# A nanobody against inosine/xanthosine triphosphatase

A lysine on one of the target's helices stood out at this site, because four residues of the starting nanobody met it at once. The target was an inosine/xanthosine triphosphatase from the bacterial candidate phyla. All structures and outcomes described here were computed, and none was tested by experiment.

Target sequence: MKFFVASKNPVKINAVISAIKKEFPNSSVEGFEVDSAVSAQPMSDEETRQGALNRAKNLRVLLIKQEVIEPKEEVLCIGLEGGVFHPDFAKSKNELWSTVWAVAIDHNNQSYFSNGARFPSPQFLSDMILAGEEMGPALGRHLQDPDLRKKSGMIGFITNHFTNRTDEYESVVKIAIGLWYGRDCVLTK

Starting nanobody: QVQLQESGGGLVQAGGSLRLSCAASGSTRNILSMGWYRQAPGKEREFVAGISYLGDTKYADSVKGRFTISRDNDTVYLQMNSLKPEDTAVYYCAASTLVDAYSESDMKYWGQGTQVTVSS

Co-folded model of the target and the binder:
Amino acid sequence: MKFFVASKNPVKINAVISAIKKEFPNSSVEGFEVDSAVSAQPMSDEETRQGALNRAKNLRVLLIKQEVIEPKEEVLCIGLEGGVFHPDFAKSKNELWSTVWAVAIDHNNQSYFSNGARFPSPQFLSDMILAGEEMGPALGRHLQDPDLRKKSGMIGFITNHFTNRTDEYESVVKIAIGLWYGRDCVLTK
Amino acid sequence: QVQLQESGGGLVQAGGSLRLSCAASGSTRNILSMGWYRQAPGKEREFVAGISYLGDTKYADSVKGRFTISRDNDTVYLQMNSLKPEDTAVYYCAASTLVDAYSESDMKYWGQGTQVTVSS
Repeated sequence: MKFFVASKNPVKINAVISAIKKEFPNSSVEGFEVDSAVSAQPMSDEETRQGALNRAKNLRVLLIKQEVIEPKEEVLCIGLEGGVFHPDFAKSKNELWSTVWAVAIDHNNQSYFSNGARFPSPQFLSDMILAGEEMGPALGRHLQDPDLRKKSGMIGFITNHFTNRTDEYESVVKIAIGLWYGRDCVLTK
Repeated sequence: QVQLQESGGGLVQAGGSLRLSCAASGSTRNILSMGWYRQAPGKEREFVAGISYLGDTKYADSVKGRFTISRDNDTVYLQMNSLKPEDTAVYYCAASTLVDAYSESDMKYWGQGTQVTVSS
């Protein structure tokens, strides 16, 4: 089985590797850079979901155009997108929460979606993002150490390394791939 | 760094046919769809037809059954049959890094346009 990731970000690639290692220990995972067609900092749950979907769709066509895969070859194309959103229950327009979406697309163009855990962004980051900054650079500038925190992401910083960005992505993408893996279960009654 | 070059425009009588071509050159690896837009004098630019790299097509209602879009690698063609005076416009080639691109805002690259004039 071959898995392709719509990013060259090692965090996203490693998340997929970890998610599939039990069921697909001998599979390949390869990343390719693609366009998301959304902003570099998605500002809604819907925009974030669309970015993940666009990445996976564009990846599949790109792989076919570049002759990396045949049009009907059974592979999975994986899109992962992080963003922020303003939840309906927020008491302030400045309250932003983190969201992550995963999409798996198979050779029949069937999409399998997963949304990860949602959690509040610290107010200082929310303010910087609302002022037009991206999450990663904003965090790096606030910490005055852009290299120390970018691998762990915001979740690694705010949890004091109790968890990290790879574990976050792994949990989301594992469900998306799992929905594909178990697809025949819903067809059998 | 993608350049789009249209050709094939001109003057044609109503009921006639014309074939437009658009060749994409430069860094075309990430171009996943191409299409045609048109702008008549005093009107907004409108979608005419689009095609993905996999051959999926879409047409504006006003041209369905008369126009056919096709693709050969990074060259897109628009076969225009049964032309009407209201088809008179500047026709623009456009290219996108999205496979499902059909709105003007989805297009990243534009040609300079080619004039099509349909006389009655």

Numbering runs sequentially along each chain and follows no antibody scheme. That lysine, Lys65, formed hydrogen bonds with the backbone of the binder's Thr28 and Ile31, a salt bridge with framework Asp74, and a packing contact with Tyr53. Nearby, the target's Val61, Leu62 and Ile64 offered a hydrophobic patch to the binder's CDR1 and CDR2 loops. CDR3 reached the target's helical Lys57 and Asn58 and its loop residues Asp35 and Ala37.

Each mutant was made from the best design so far, called the reference, and compared with it.

## CDR1 and CDR2 along the helix

In the first mutant, tyrosine 53 to histidine, the predicted bond with the target was about as strong as in the reference. Both rings lay against the target's Lys65 from CDR2. A lysine has a long hydrocarbon stem on which a flat ring can rest, and the smaller ring apparently served as well as the larger. Tyr53 was retained.

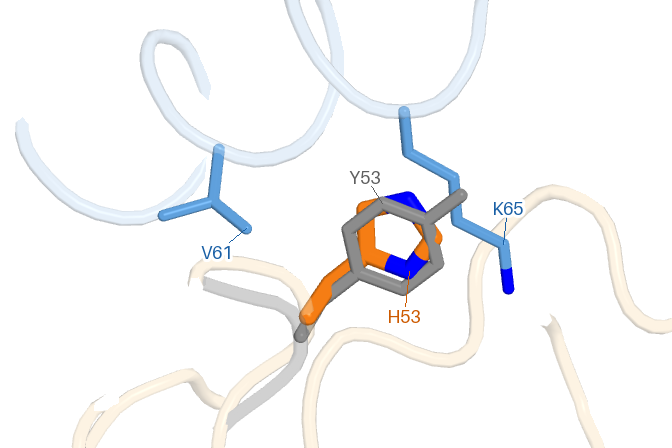
Tyrosine 53 to histidine beside the target's Val61 and Lys65, with the old side chain gray, the new one orange and target residues blue, as in all the close-ups. Throughout, dashed lines are the polar contacts of just the one model drawn; the text counts only contacts that most of the models share.

Leucine 32 to isoleucine, together with leucine 54 to glycine, came out far worse than the reference in the prediction. Leu32 in CDR1 had packed against the target's Asn58, Val61 and Leu62, and Leu54 in CDR2 against Val61 and Ile64. The mutant could not be placed reliably on the target. Isoleucine branches closer to the backbone and glycine has no side chain, so either could have disturbed the cover over the hydrophobic patch. Neither was kept.

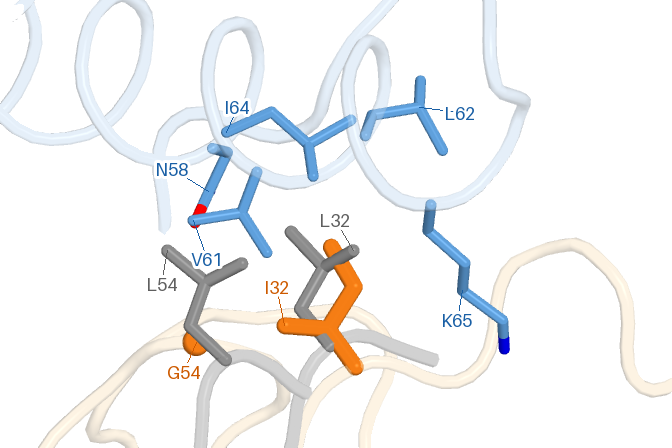
Leucine 32 to isoleucine and leucine 54 to glycine, with the target's Asn58, Val61, Leu62, Ile64 and Lys65.

## CDR3 and the Asp35 loop

With threonine 97 to lysine, the modelled interaction was essentially unaffected. Thr97 had formed a hydrogen bond with the target's Asp35. A lysine might be expected to pair with that carboxylate, but it only grazed Asp35 and Asn58, and the binder's Val99 lost its packing against the target's Lys57. These losses did not show in the outcome, which suggested some tolerance here. Thr97 stayed.

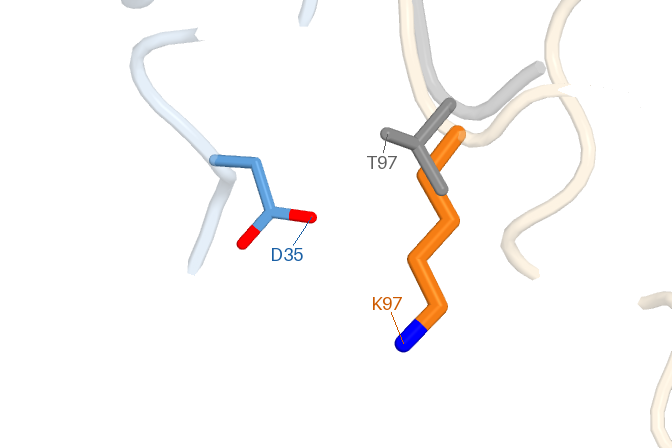
Threonine 97 to lysine, with the target's Asp35.

In the tyrosine 102 to aspartate mutant, predicted binding was stronger than in the reference. Neither residue at this CDR3 position held a steady contact with the target, so the contacts did not explain the gain. An effect on loop shape or overall charge was possible. The mutant became the reference, carrying Asp102 forward.

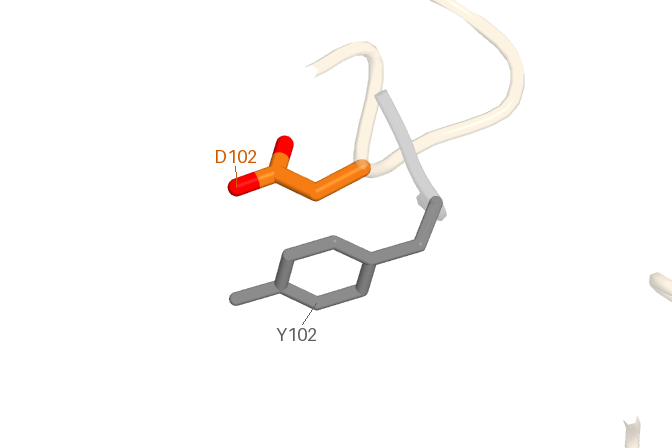
Tyrosine 102 to aspartate, with no target residue near enough to be drawn.

## The helix face and the neighboring loop

Leucine 54 to phenylalanine was computed to be far worse than the reference. The leucine had rested on the target's Val61 and Ile64, whereas the mutant had no dependable binding arrangement. Both side chains are hydrophobic, so shape was the likelier problem: a broad, rigid ring may not fit where a branched chain did. Leu54 remained.

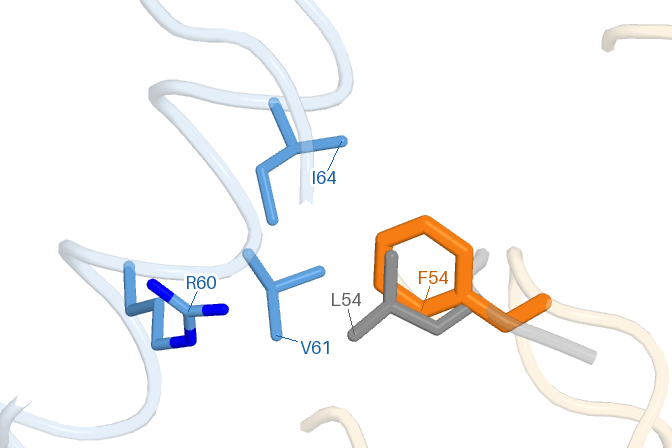
Leucine 54 to phenylalanine, with the target's Arg60, Val61 and Ile64.

With leucine 98 to phenylalanine, the predicted interaction suffered. In the reference, this CDR3 leucine packed against the target's Asp35 and Ala37, and the ring did the same. Elsewhere, the binder's Asn30 gained a hydrogen bond to the target's Gln66, while its Lys108 lost a salt bridge to Asp35. The extra bulk may have shifted the binder without finding a new partner. The replacement was dropped.

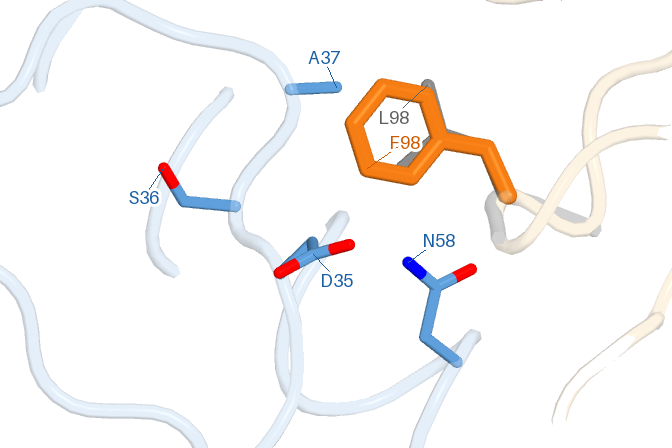
Leucine 98 to phenylalanine, with the target's Asp35, Ser36, Ala37 and Asn58.

In the isoleucine 31 to glutamate mutant, the expected bond with the target was much weaker, and no convincing placement emerged. Ile31 had bonded to the target's Lys65 through its backbone. Glutamate has the same backbone atoms, and its charge might even seem to suit a lysine. One inference was that the isoleucine side chain helped hold CDR1 in the shape that this bond required. Ile31 was kept.

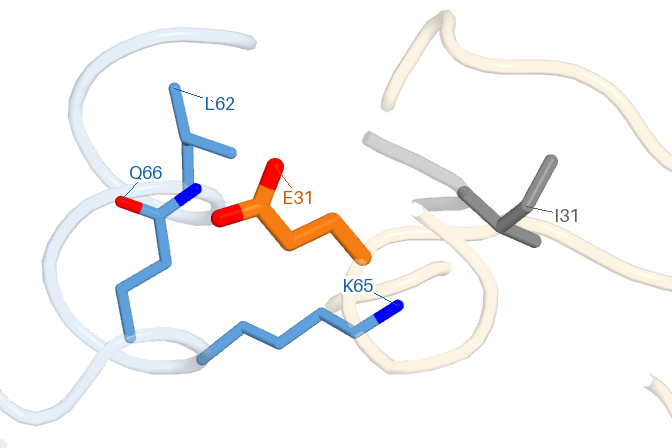
Isoleucine 31 to glutamate, laid onto the earlier design's pose, with the target's Leu62, Lys65 and Gln66.

Leucine 98 to asparagine was predicted to be far better than the reference. The asparagine kept the packing against the target's Ala37, gave up that against Asp35, and added a hydrogen bond to Asn58. Neighboring Val99 in the binder ceased to pack against Asn58. An amide can both donate and accept hydrogen bonds, which probably suited this partly polar spot better than a hydrocarbon did. This mutant became the reference, with Asn98 joining Asp102.

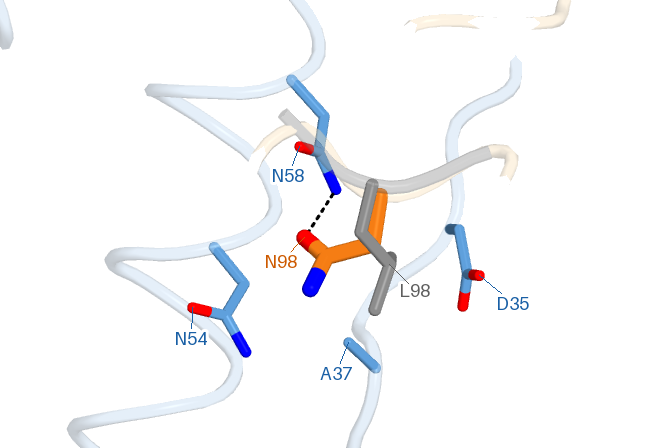
Leucine 98 to asparagine, with the target's Asp35, Ala37, Asn54 and Asn58.

## Around Gln66, Val61 and Asn58

Asparagine 30 to glutamine left the computed interaction about where it was. Asn30 in CDR1 had a hydrogen bond to the target's Gln66, while the glutamine, one carbon longer, only brushed Glu33, Leu62 and Gln66. That bond therefore seemed to contribute little, perhaps because water could readily take its place. The reference kept Asn30.

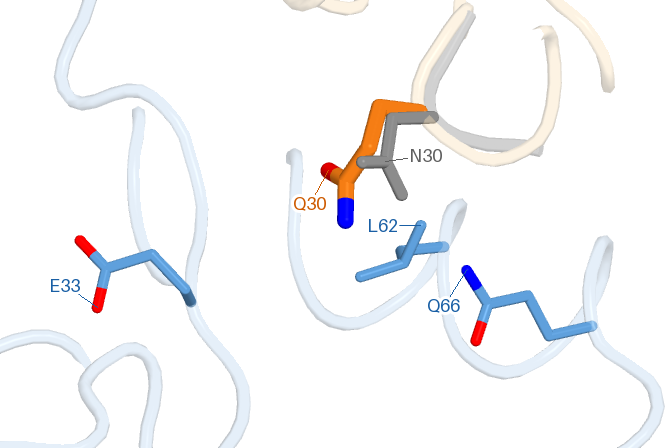
Asparagine 30 to glutamine, with the target's Glu33, Leu62 and Gln66.

In the mutant combining leucine 54 to phenylalanine with asparagine 98 to tyrosine, modelled binding was far weaker. Leu54 had covered the target's Val61 and Ile64, and Asn98 had engaged Ala37 and Asn58, but the mutant found no reliable position. Phe54 had already caused a similar loss alone, so this result could not show what Tyr98 did. Both were discarded.

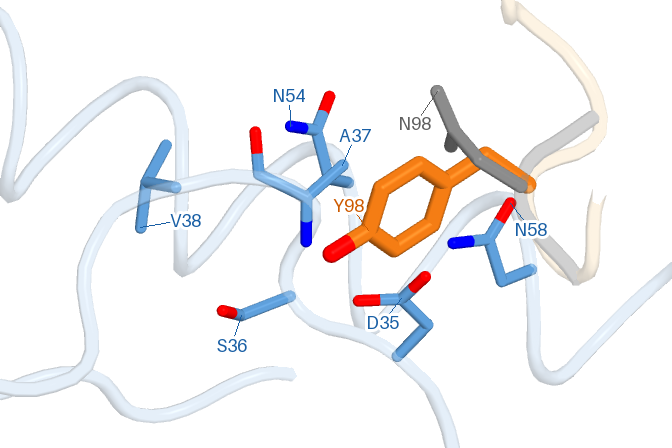
Asparagine 98 to tyrosine, laid onto the earlier design's pose, with the target's Asp35, Ser36, Ala37, Val38, Asn54 and Asn58.

Arginine 29 to tyrosine, paired with leucine 32 to methionine, fell far below the reference in the prediction. Arg29 had formed a hydrogen bond with the target's Gln66, whereas the tyrosine made only glancing contact with Leu62, Lys65 and Gln66. Met32 still packed against Val61 and Leu62 but no longer against Asn58, and the binder's Tyr53 gained packing against Val61. Each replacement thus cost a CDR1 contact, and this mutant alone could not apportion the loss. The reference stood.

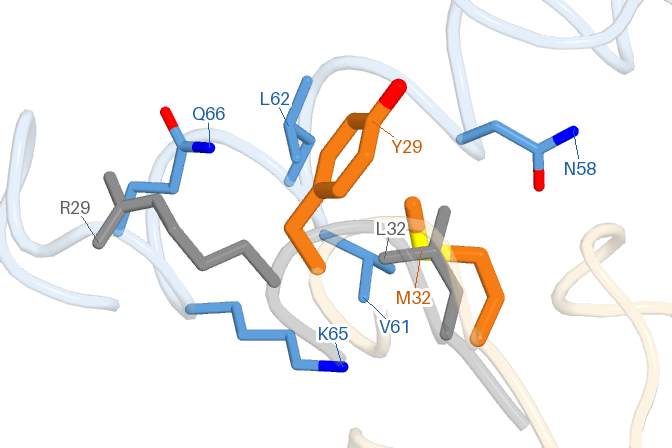
Arginine 29 to tyrosine and leucine 32 to methionine, with the target's Asn58, Val61, Leu62, Lys65 and Gln66.

With asparagine 98 to glycine, the modelled interaction declined. The packing against the target's Ala37 and the hydrogen bond to Asn58 both disappeared, leaving only a faint touch on Asn58. This suggested that asparagine had done more than relieve the bulk of leucine, and that its own contacts mattered. Asn98 stayed.

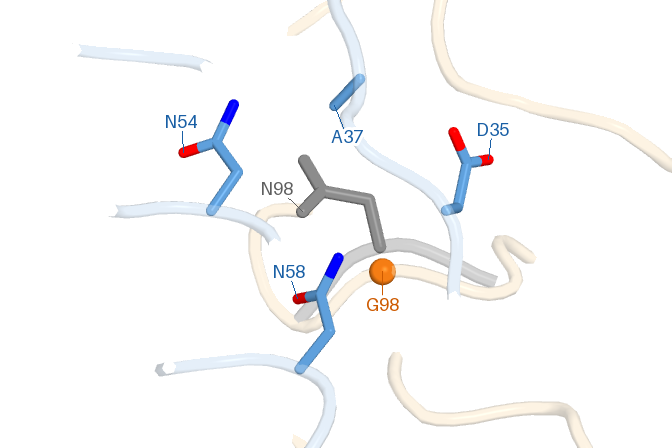
Asparagine 98 to glycine, with the target's Asp35, Ala37, Asn54 and Asn58.

In the mutant carrying only leucine 32 to methionine, the predicted bond was weaker than in the reference. Methionine again reached the target's Val61 and Leu62 but missed Asn58. The binder's Arg29 gained a hydrogen bond to the backbone of Glu33 and packing against Leu62, and Tyr53 gained packing against Val61, but these did not compensate. Leucine's forked shape probably fitted the helix more closely, and it was retained. The larger loss in the earlier pair suggested that Tyr29 had added a cost of its own.

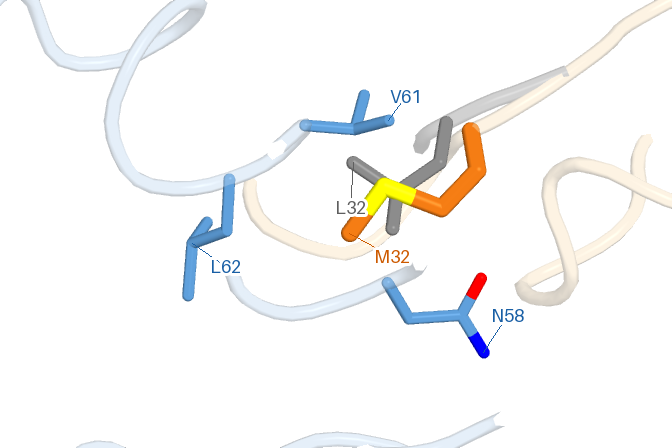
Leucine 32 to methionine, with the target's Asn58, Val61 and Leu62.

## The hydrophobic patch and the flanks of the site

Leucine 54 to valine, together with methionine 107 to isoleucine, was computed to be better than the reference. Valine preserved the packing against the target's Val61 and Ile64, while position 107 in CDR3 had no steady target contact before or after. The binder's Val99 regained packing against Asn58, and its Asp100 lost a salt bridge to Lys57. A compact side chain at 54 may have let the binder settle differently, but neither replacement was tried alone, so the credit could not be assigned. Both entered the new reference.

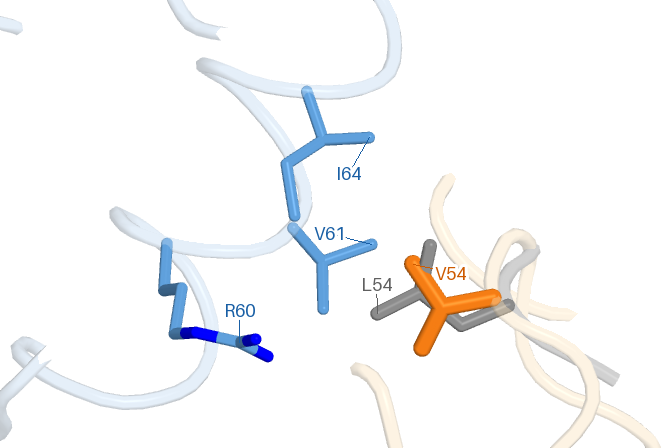
Leucine 54 to valine, with the target's Arg60, Val61 and Ile64.

With aspartate 106 to arginine, the predicted interaction was largely unchanged. Both residues at this CDR3 position merely skimmed the target's Ala37. Reversing a charge plausibly mattered little where there was no charged partner in contact. Asp106 was left in place.

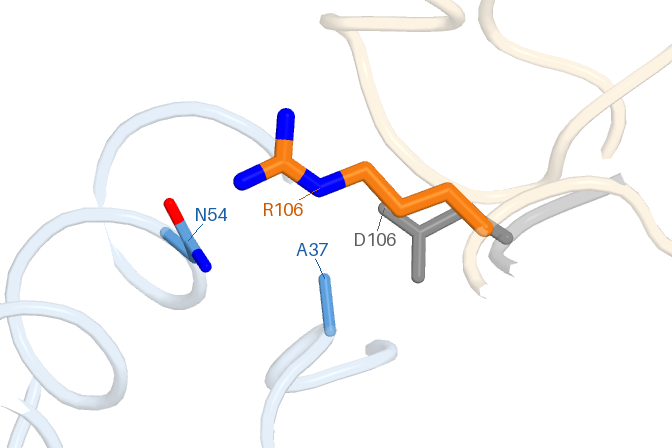
Aspartate 106 to arginine, with the target's Ala37 and Asn54.

In the mutant combining leucine 32 to tryptophan with aspartate 106 to valine, expected binding was far weaker, and the binder could not be positioned with confidence. Leu32 had fitted against the target's Asn58, Val61 and Leu62, while Asp106 had hardly reached Ala37. Crowding by the large tryptophan was the likelier cause, since position 106 had tolerated arginine, but the pair did not prove it. Neither was adopted.

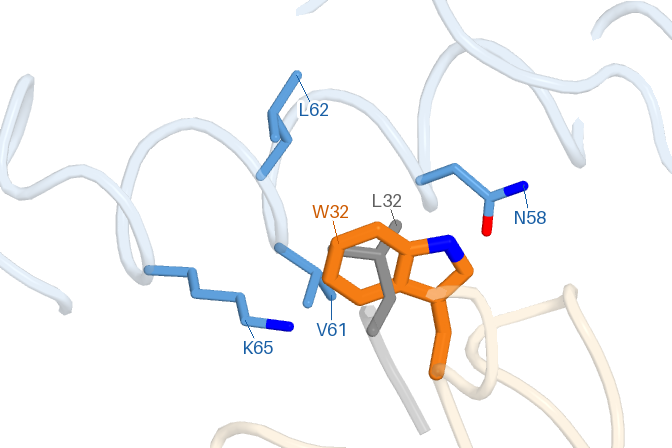
Leucine 32 to tryptophan, with the target's Asn58, Val61, Leu62 and Lys65.

Asparagine 30 to glutamine, tried again on the updated reference, was predicted to be roughly equivalent to it. As before, a hydrogen bond to the target's Gln66 gave way to light contact with Glu33, Leu62 and Gln66. The repeat supported the view that this bond was dispensable. Asn30 remained.

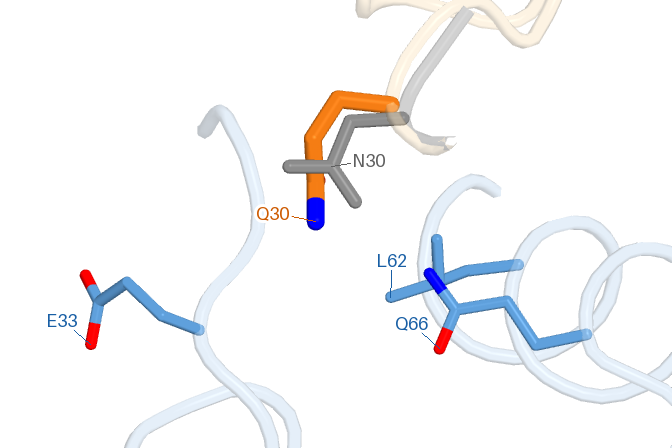
Asparagine 30 to glutamine in the updated reference, with the target's Glu33, Leu62 and Gln66.

## The interface as a whole

The best design carried four replacements: leucine 54 to valine, leucine 98 to asparagine, tyrosine 102 to aspartate and methionine 107 to isoleucine. It was predicted to be far better than the starting nanobody, and its interface was modelled with confidence.

Final nanobody: QVQLQESGGGLVQAGGSLRLSCAASGSTRNILSMGWYRQAPGKEREFVAGISYVGDTKYADSVKGRFTISRDNDTVYLQMNSLKPEDTAVYYCAASTNVDADSESDIKYWGQGTQVTVSS

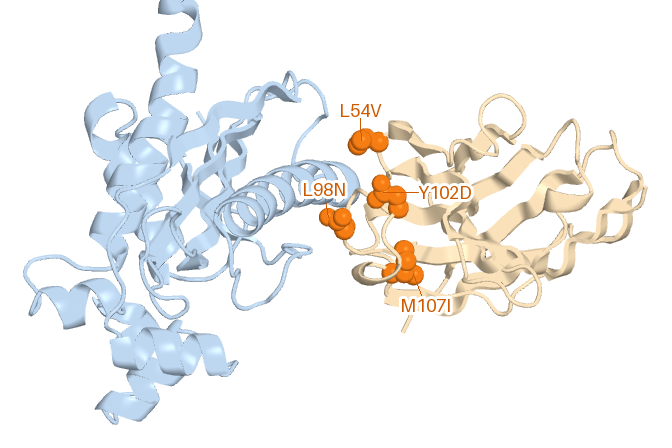
The whole final complex, with the target pale blue, the binder pale orange and the side chains that differ from the start as orange spheres.

The predictions favored a binder that surrounded the target's Lys65, using the backbone of Thr28 and Ile31, the charge of Asp74 and a ring at position 53, with Arg29 reaching the adjacent Gln66. Over the target's Val61, Leu62 and Ile64, they favored modest, branched hydrophobic side chains: leucine at binder position 32, and valine or leucine at 54. Between the target's Ala37 and Asn58, they favored a small amide at 98, which gave the clearest single gain, with Val99 packing on the helix beside it. Asp102 helped without a steady contact, and positions 30, 97 and 106 each tolerated a single replacement.

The predictions argued against phenylalanine at 54 or 98, glycine in place of Asn98, methionine at 32 and glutamate at 31, and less directly against tyrosine at 29 and tryptophan at 32. Overall, they favored a close fit to the helix and a well-placed hydrogen bond to Asn58 over added bulk.